# Designing an antibody against an ArsR-type protein

A protein surface crowded with charges is awkward to bind, because each charged group that gets covered gives up water and needs a partner in return. This site, on an HTH arsR-type domain-containing protein from Alphaproteobacteria, mixes arginines and acidic residues across helices and strands, beside a small hydrophobic patch.

Target sequence: MLKVENAPARLFAALGDVTRLGLISHLSDGTARSIVQLGEGLPITRQAVAKHLDVLLGAGLVERTRSGREALFALRAEAVAEARDWLAQVGSQWEETLGRFKTFVENQP

Starting antibody Fv: VH: EVQLVESGGGLVQPGGSLRLSCAASGFTLSSYYIHWVRQAPGKGLEWVAKIFAETNNKYYADSVKGRFTISADTSKNTAYLQMNSLRAEDTAVYYCSRTGSFSPSRALAYWGQGTLVTVSS VL: DIQMTQSPSSLSASVGDRVTITCRASQDIYDYLAWYQQKPGKAPKLLIYSASTLQSGVPSRFSGSRSGTDFTLTISSLQPEDFATYYCQQDFDTRQYTFGQGTKVEIK

Structure prediction before any mutation:
């Protein structure tokens, strides 16, 4: 089920940064925003915001969306749902593993 | 394994209605945009509609707005395309499809085998 | 609507030939461009996404490139199984996805 080429490593690595978590939070209401809007109130340059967005784009957490002639950035809902589902599946498989271990231990002579 | 299976195609008269189903297996349908794409005989591909069932976000091509309704039943892991006021130009093979797993792209990585809809008097 | 102008509409080629198919967008779509292969009676198959990224399981003889609004699918050495119709698709405007008209690749 969980293939290496479809593994979420790049996605979770992209989330492992305080600035990028902040950018995700600003996008979590579903509103698409420009680099200028995303950088408001942050102690970093627009260039630095753009670099963080490139990481999020490459990980599939953020996508460009059209607004007239302007390209805005939005949270990619499928990425969030996939990450949630992957973590839920890991938890389920862990519970199954503990169940098999419990059965094995309880059946030891 | 990800699988999509379309059903519900058939012969219908102009002005009639038909409901297509897209049964999904191997993944949680509500976590992905599910698309309908159609292809008229001897013609190219035409995008029809998409739904993200978790948030009930729906989008339609201009050619079908007001006549087609996309929906999903998450308990059955199935998406639907309700087609009303059918016209001859709606005759096509209808595919359902899905985006790729952990993909940064909106491209359609998984496809069913299609179901034929024929609108003819 | 973003128009995708695909060319040529058809071409004839021999096994081993280098084949190039082009697609031009009517406006900037960044790298939101996909290529699909379709054989008669079959569903389309994704080859390339994000203009140049090869889909898993697709042979490395397929490649995609972008120059502004011009996109190219290249098959470096055509194989017998590559005779098919190829479609580009823009996926930048998520309210109105559009496909090119297709390019049929036939045996010479």
């Amino acid at each position: 089920m969980l293939k290496v080429e479809n593994a979420p490593a790049r996605l979770f690595a992209a989330l492992g940064d305080v600035t990028r978590l902040g950018l995700i939070s600003h996008l979590s209401d579903g509103t698409a925003r420009s680099i200028v809007q995303l950088g408001e109130g942050l102690p970093i340059t627009r260039q630095a915001v753009a670099k963080h967005l490139d990481v999020l784009l490459g990980a599939g957490l953020v996508e460009r969306t059209r607004s007239g002639r302007e390209a805005l950035f939005a949270l990619r809902a499928e990425a969030v749902a996939e990450a949630r589902d992957w973590l839920a599946q890991v938890g389920s498989q862990w519970e199954e593993t503990l169940g098999r271990f419990k059965t094995f231990v309880e059946n030891q002579p | 394994e990800v699988q999509l299976v379309e059903s519900g195609g058939g012969l219908v008269q102009p002005g009639g209605s038909l409901r297509l189903s897209c049964a999904a297996s191997g993944f949680t349908l509500s976590s992905y945009y599910i698309h309908w794409v159609r292809q008229a005989p001897g013609k190219g591909l035409e995008w029809v509609a998409k739904i993200f069932a978790e948030t009930n976000n729906k989008y339609y091509a201009d050619s079908v707005k007001g006549r087609f309704t996309i929906s999903a039943d998450t308990s059955k892991n199935t998406a639907y395309l309700q087609m009303n006021s059918l016209r001859a130009e709606d005759t096509a093979v209808y595919y359902c499809s899905r985006t790729g797993s952990f993909s940064p792209s909106r491209a359609l990585a998984y496809w069913g085998q299609g179901t034929l809809v024929t609108v003819s008097s | 609507d973003i128009q995708m102008t695909q060319s040529p509409s058809s071409l004839s080629a021999s096994v081993g030939d280098r084949v190039t198919i082009t697609c031009r967008a009517s406006q900037d779509i960044y790298d939101y461009l996909a290529w699909y292969q379709q054989k008669p009676g079959k569903a389309p198959k994704l080859l390339i996404y994000s203009a140049s990224t090869l889909q898993s399981g697709v042979p490395s003889r397929f490649s995609g490139s972008r120059s502004g609004t011009d996109f190219t699918l290249t098959i470096s050495s055509l194989q017998p199984e590559d005779f098919a119709t190829y479609y580009c698709q823009q996926d930048f405007d998520t309210r109105q996805y559009t496909f090119g008209q297709g390019t049929k690749v036939e045996i010479k």

All structures and binding changes here were predicted by computer, and none was measured in the lab. Antibody residues carry H: or L: for the heavy or light chain, target residues have no prefix, and numbering runs sequentially along each chain. In each round, a script applied swaps to the working design, the best one so far.

Round 1. L:F92V shrank a CDR-L3 phenylalanine that rested against Arg66. The variant was a poorer predicted binder than the starting design and was dropped. Valine only grazed Arg64, Thr65 and Arg66, suggesting that it gave up the ring's packing and supplied nothing in exchange.

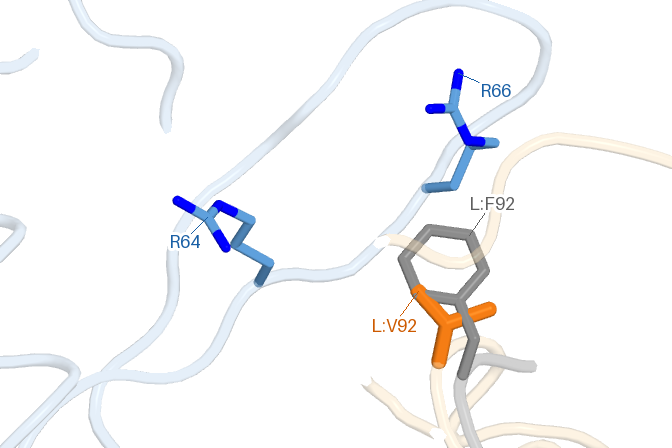
L:F92V beside Arg64 and Arg66, with the old side chain in gray, the new one in orange and target residues in blue. These views use one predicted model apiece and draw its polar contacts as dashes; some don't hold up in repeat predictions, and the text doesn't count them.

Round 2. L:Y32D replaced a CDR-L1 tyrosine that lay against Arg64 and hydrogen-bonded to its backbone. Predicted affinity was higher, and the swap entered the working design. The contacts did not explain this: aspartate found no lasting partner, and H:Arg106 lost its own bond to the Arg64 backbone. A negative charge may simply have suited this arginine-bearing strand.

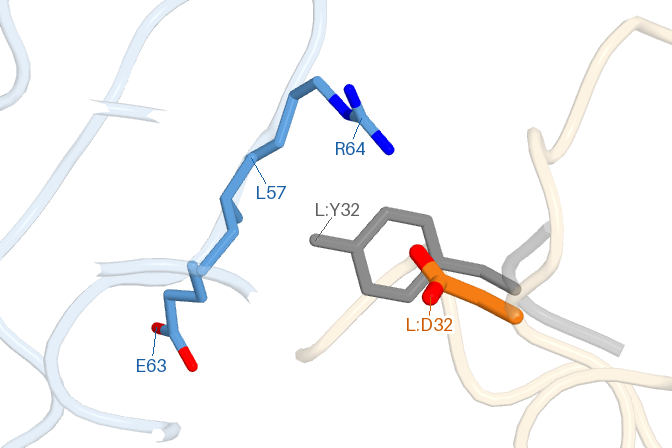
L:Y32D with Leu57, Glu63 and Arg64.

Round 3. H:G100A+H:S101K altered CDR-H3, where the glycine brushed Glu82 and the serine made a backbone hydrogen bond with Asn6. The pair scored far below the working design and was discarded. Both new residues merely skimmed Glu82, the Asn6 bond disappeared, and H:Thr99 stopped packing against Glu78. The added bulk may have shifted the loop.

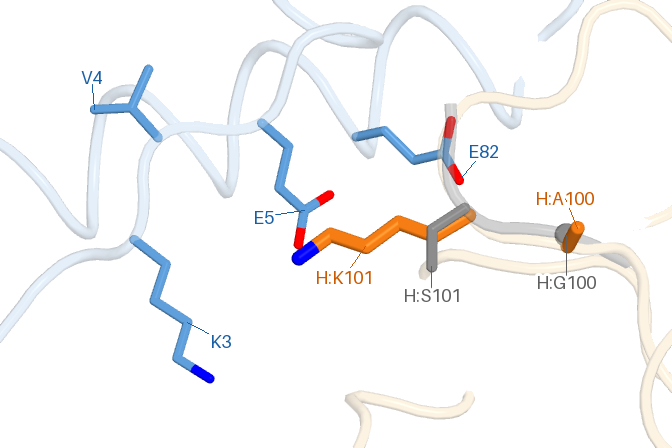
H:G100A+H:S101K with Lys3, Val4, Glu5 and Glu82.

Round 4. H:F52H+H:A109V changed a CDR-H2 phenylalanine lying against Ala77 and Glu78, and a CDR-H3 alanine without stable target contact. The combination was predicted to be neutral and was not kept. Histidine packed against Ala77 alone and valine stayed off the target, so a smaller, more polar ring seemed tolerable.

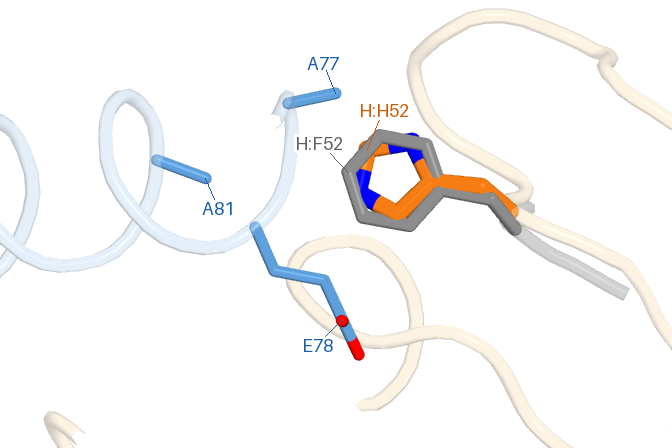
H:F52H with Ala77, Glu78 and Ala81.

Round 5. H:T99I+H:R106N replaced a CDR-H3 threonine that packed against and hydrogen-bonded to Glu78, and an arginine salt-bridged to Glu63. The variant outperformed the working design in silico and took its place. Isoleucine kept the Glu78 packing without the bond, while asparagine hydrogen-bonded to both Glu63 and Arg76. A neutral amide donates and accepts hydrogen bonds, which may suit neighbors of opposite charge, but neither swap was tested alone.

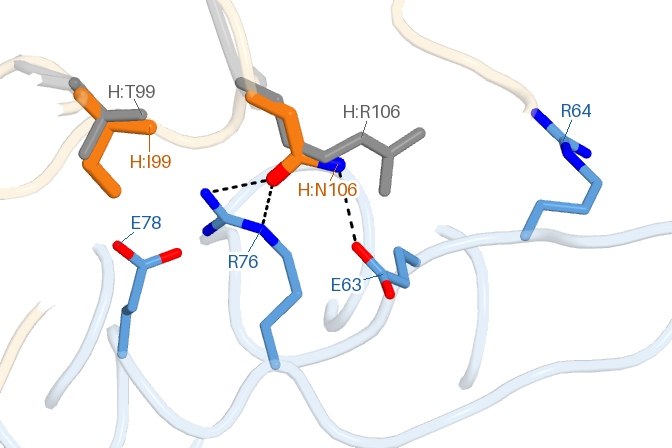
H:T99I+H:R106N with Glu63, Arg64, Arg76 and Glu78.

Round 6. L:T94H enlarged a CDR-L3 threonine in faint contact with Glu63. Predicted affinity hardly moved, so threonine stayed. Histidine leaned on Glu63 and hydrogen-bonded to the Arg64 backbone, gains that perhaps only repaid the cost of shedding water.

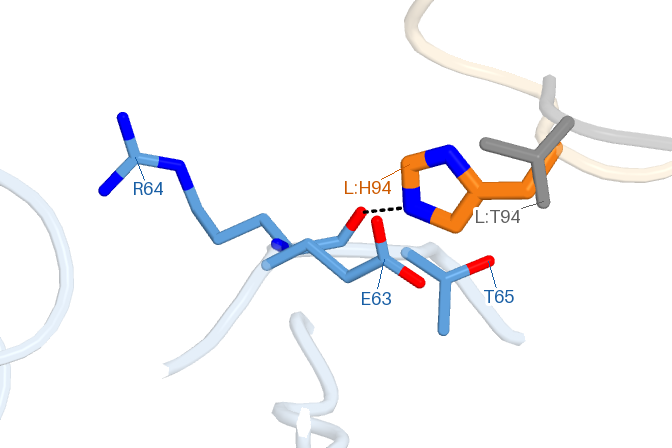
L:T94H with Glu63, Arg64 and Thr65.

Round 7. L:D28Y exchanged a CDR-L1 aspartate that formed a salt bridge with Arg66. It scored about level with the working design and was set aside. Tyrosine scarcely reached Arg66, and L:Tyr30 lost its hydrogen bond to that arginine. These polar links apparently added little, as often happens where water competes for them.

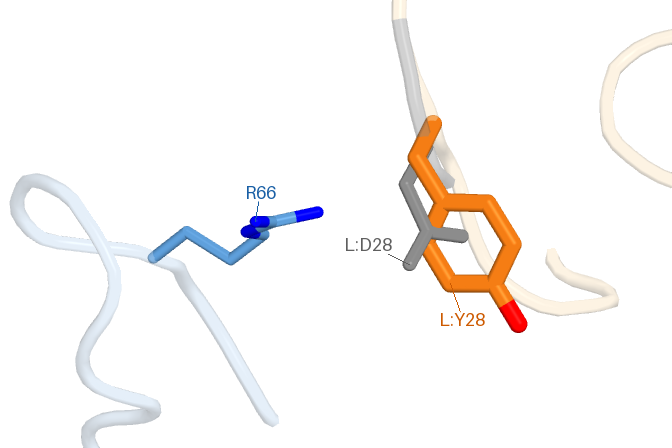
L:D28Y with Arg66.

Round 8. H:P104L+H:S105G changed a CDR-H3 proline that lightly touched Leu57 through Gly60 and Arg76, and a serine with a backbone hydrogen bond to Arg76. The pair was predicted to be strongly deleterious and was rejected. The variant could not be placed reliably on the target, leaving its contacts unknown. Losing a rigid proline while gaining a flexible glycine could have loosened the loop.

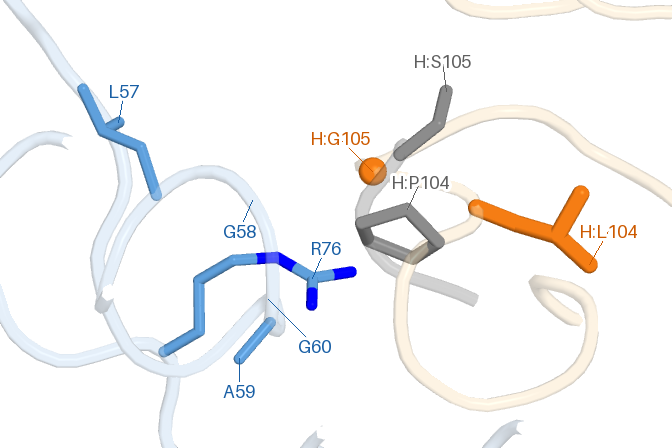
H:P104L+H:S105G laid onto the working design's pose, with Leu57, Gly58, Ala59, Gly60 and Arg76.

Round 9. H:S31G+H:S105L replaced a CDR-H1 serine hydrogen-bonded to Arg84 and Asp85, along with the serine that bonded to Arg76. Predicted affinity was much lower, and both serines stayed. Leucine preserved the backbone bond to Arg76, whereas glycine only brushed Glu78 and Ala81. The lost bonds to the target helix were a plausible cause, though leucine's bulk may also have mattered.

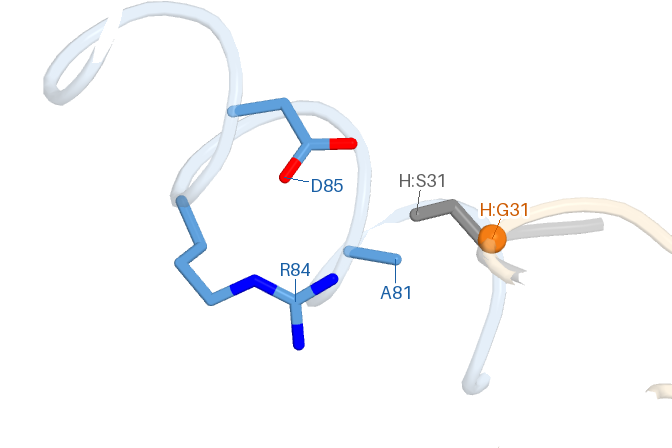
H:S31G with Ala81, Arg84 and Asp85.

Round 10. L:Y30V+L:F92D removed a CDR-L1 tyrosine that lay against Arg64 and Arg66 and hydrogen-bonded to the latter, plus the phenylalanine now resting on Thr65 and Arg66. The variant underperformed in silico and was dropped. Aspartate formed a salt bridge with Arg66, but valine hardly reached either arginine. The charge pair apparently could not make up for the lost aromatic packing.

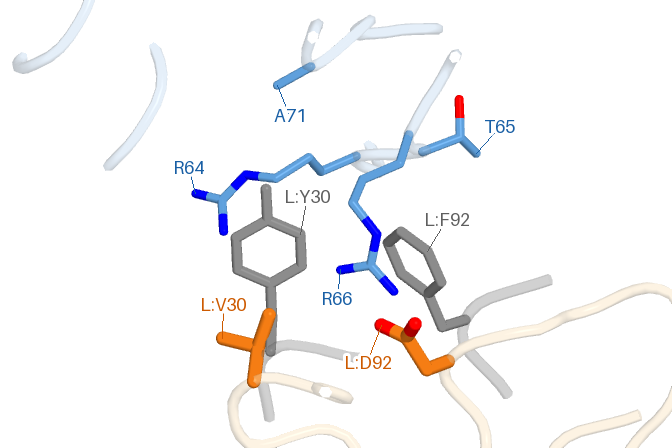
L:Y30V+L:F92D with Arg64, Thr65, Arg66 and Ala71.

Round 11. L:F92S put a small polar residue in place of the ring against Thr65 and Arg66. The swap was predicted to be neutral and was not adopted. Serine made a backbone hydrogen bond with Thr65, L:Tyr30 gained packing on Thr65, and L:Thr94 bonded to Glu63. These gains may have offered compensation that valine lacked in round 1, although the surrounding design also differed.

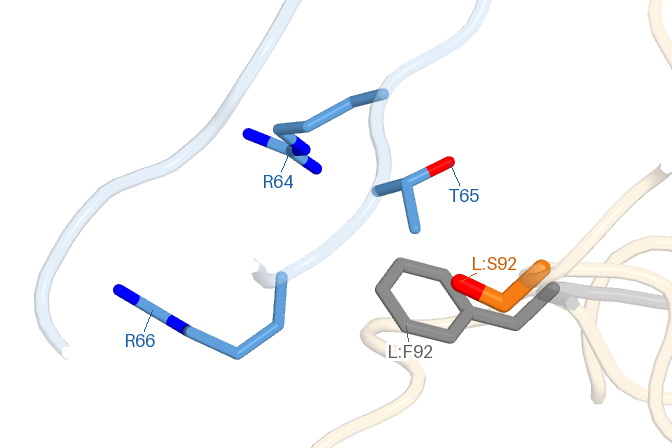
L:F92S with Arg64, Thr65 and Arg66.

Round 12. L:T94V traded a hydroxyl for a methyl on the threonine that grazed Glu63. The result was a comparable predicted binder, and the working design stood. Valine touched Glu63 just as lightly, consistent with a position that contributed little.

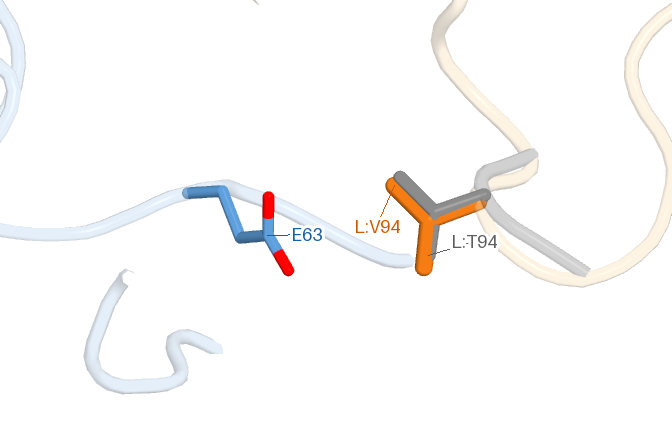
L:T94V with Glu63.

Round 13. H:R98S+L:Y30M changed a CDR-H3 arginine in marginal contact with Glu82, and the tyrosine spanning Arg64 and Arg66. This was a much poorer predicted binder and went no further. Serine had no persistent target contact, and methionine held Arg64 but lost Arg66. Beyond that loss, removing the arginine may have unsettled the base of CDR-H3.

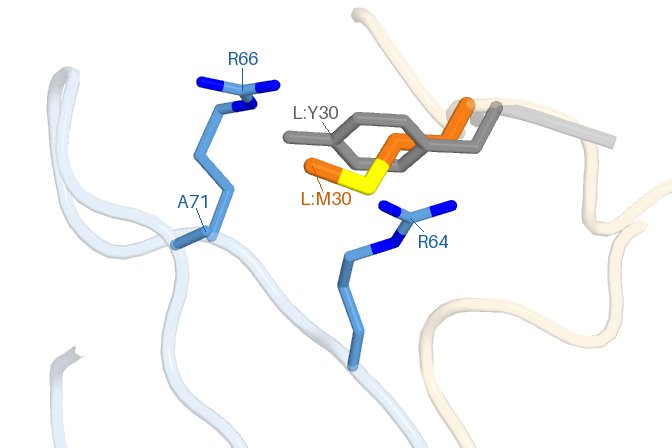
L:Y30M with Arg64, Arg66 and Ala71.

Round 14. H:I99F enlarged the isoleucine packed against Glu78. It scored below the working design, so isoleucine remained. Phenylalanine still met Glu78, but H:Tyr33 lost its backbone bond to that residue, H:Asn106 its bond to Glu63, and L:Tyr30 its packing on Arg66. Such scattered losses suggested that the ring nudged the interface out of alignment.

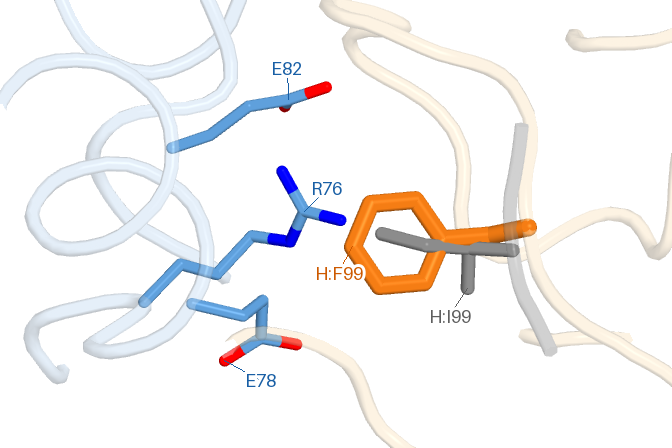
H:I99F with Arg76, Glu78 and Glu82.

Round 15. L:Y30V+L:F92M replaced the tyrosine on Arg64 and Arg66 and the phenylalanine on Thr65 and Arg66. Predicted affinity was lower, and the pair was discarded. Valine only skimmed Arg64 and methionine made no stable contact, so hydrophobic character alone seemed insufficient along this strand.

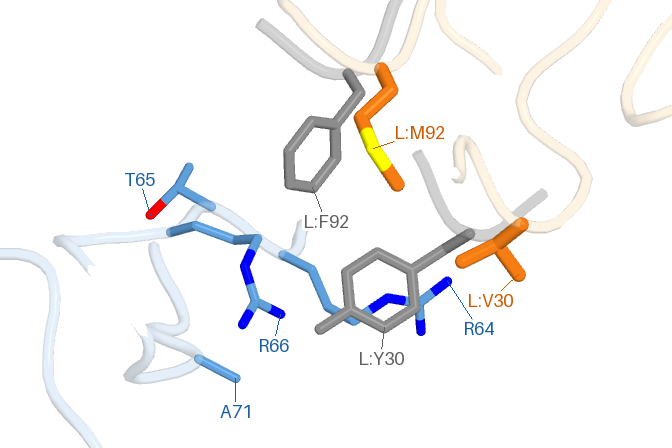
L:Y30V+L:F92M with Arg64, Thr65, Arg66 and Ala71.

The best design overall carried L:Y32D+H:T99I+H:R106N, from rounds 2 and 5. It was a far better predicted binder than the start, and its interface was modelled with confidence.

Final sequence: VH: EVQLVESGGGLVQPGGSLRLSCAASGFTLSSYYIHWVRQAPGKGLEWVAKIFAETNNKYYADSVKGRFTISADTSKNTAYLQMNSLRAEDTAVYYCSRIGSFSPSNALAYWGQGTLVTVSS VL: DIQMTQSPSSLSASVGDRVTITCRASQDIYDDLAWYQQKPGKAPKLLIYSASTLQSGVPSRFSGSRSGTDFTLTISSLQPEDFATYYCQQDFDTRQYTFGQGTKVEIK

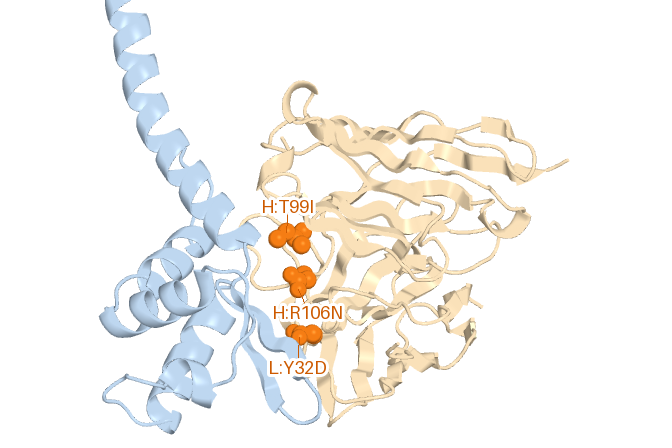
The final complex, with the target in pale blue, the antibody in pale orange and the side chains changed from the start as orange spheres.

The predictions favor a heavy chain that meets the target's charged helices with both hydrogen bonds and packing. In the final model, H:Ser31 bonded to Arg84 and Asp85, H:Glu54 paired with Arg84, and H:Tyr32 engaged Glu82, while H:Tyr33, H:Phe52 and H:Ile99 gathered around Glu78. H:Phe102 covered the hydrophobic patch of Ala7, Pro8, Leu11 and Trp86, although no swap tested it. In CDR-H3, the favored combination is a medium-sized branched residue at H:99 with a neutral amide at H:106, between Glu63 and Arg76.

Along the strand bearing Arg64 and Arg66, the predictions favor aspartate over tyrosine at L:32, phenylalanine or serine at L:92, and probably tyrosine at L:30, whose ring can lie against arginines. L:28 and L:94 tolerated the swaps tried. The predictions argue against valine at L:92 and a bulky ring at H:99. More tentatively, since these swaps came only in pairs, they also argue against stripping H:Ser31 or disturbing the residues that may shape CDR-H3: H:Arg98, H:Gly100, H:Ser101, H:Pro104 and H:Ser105.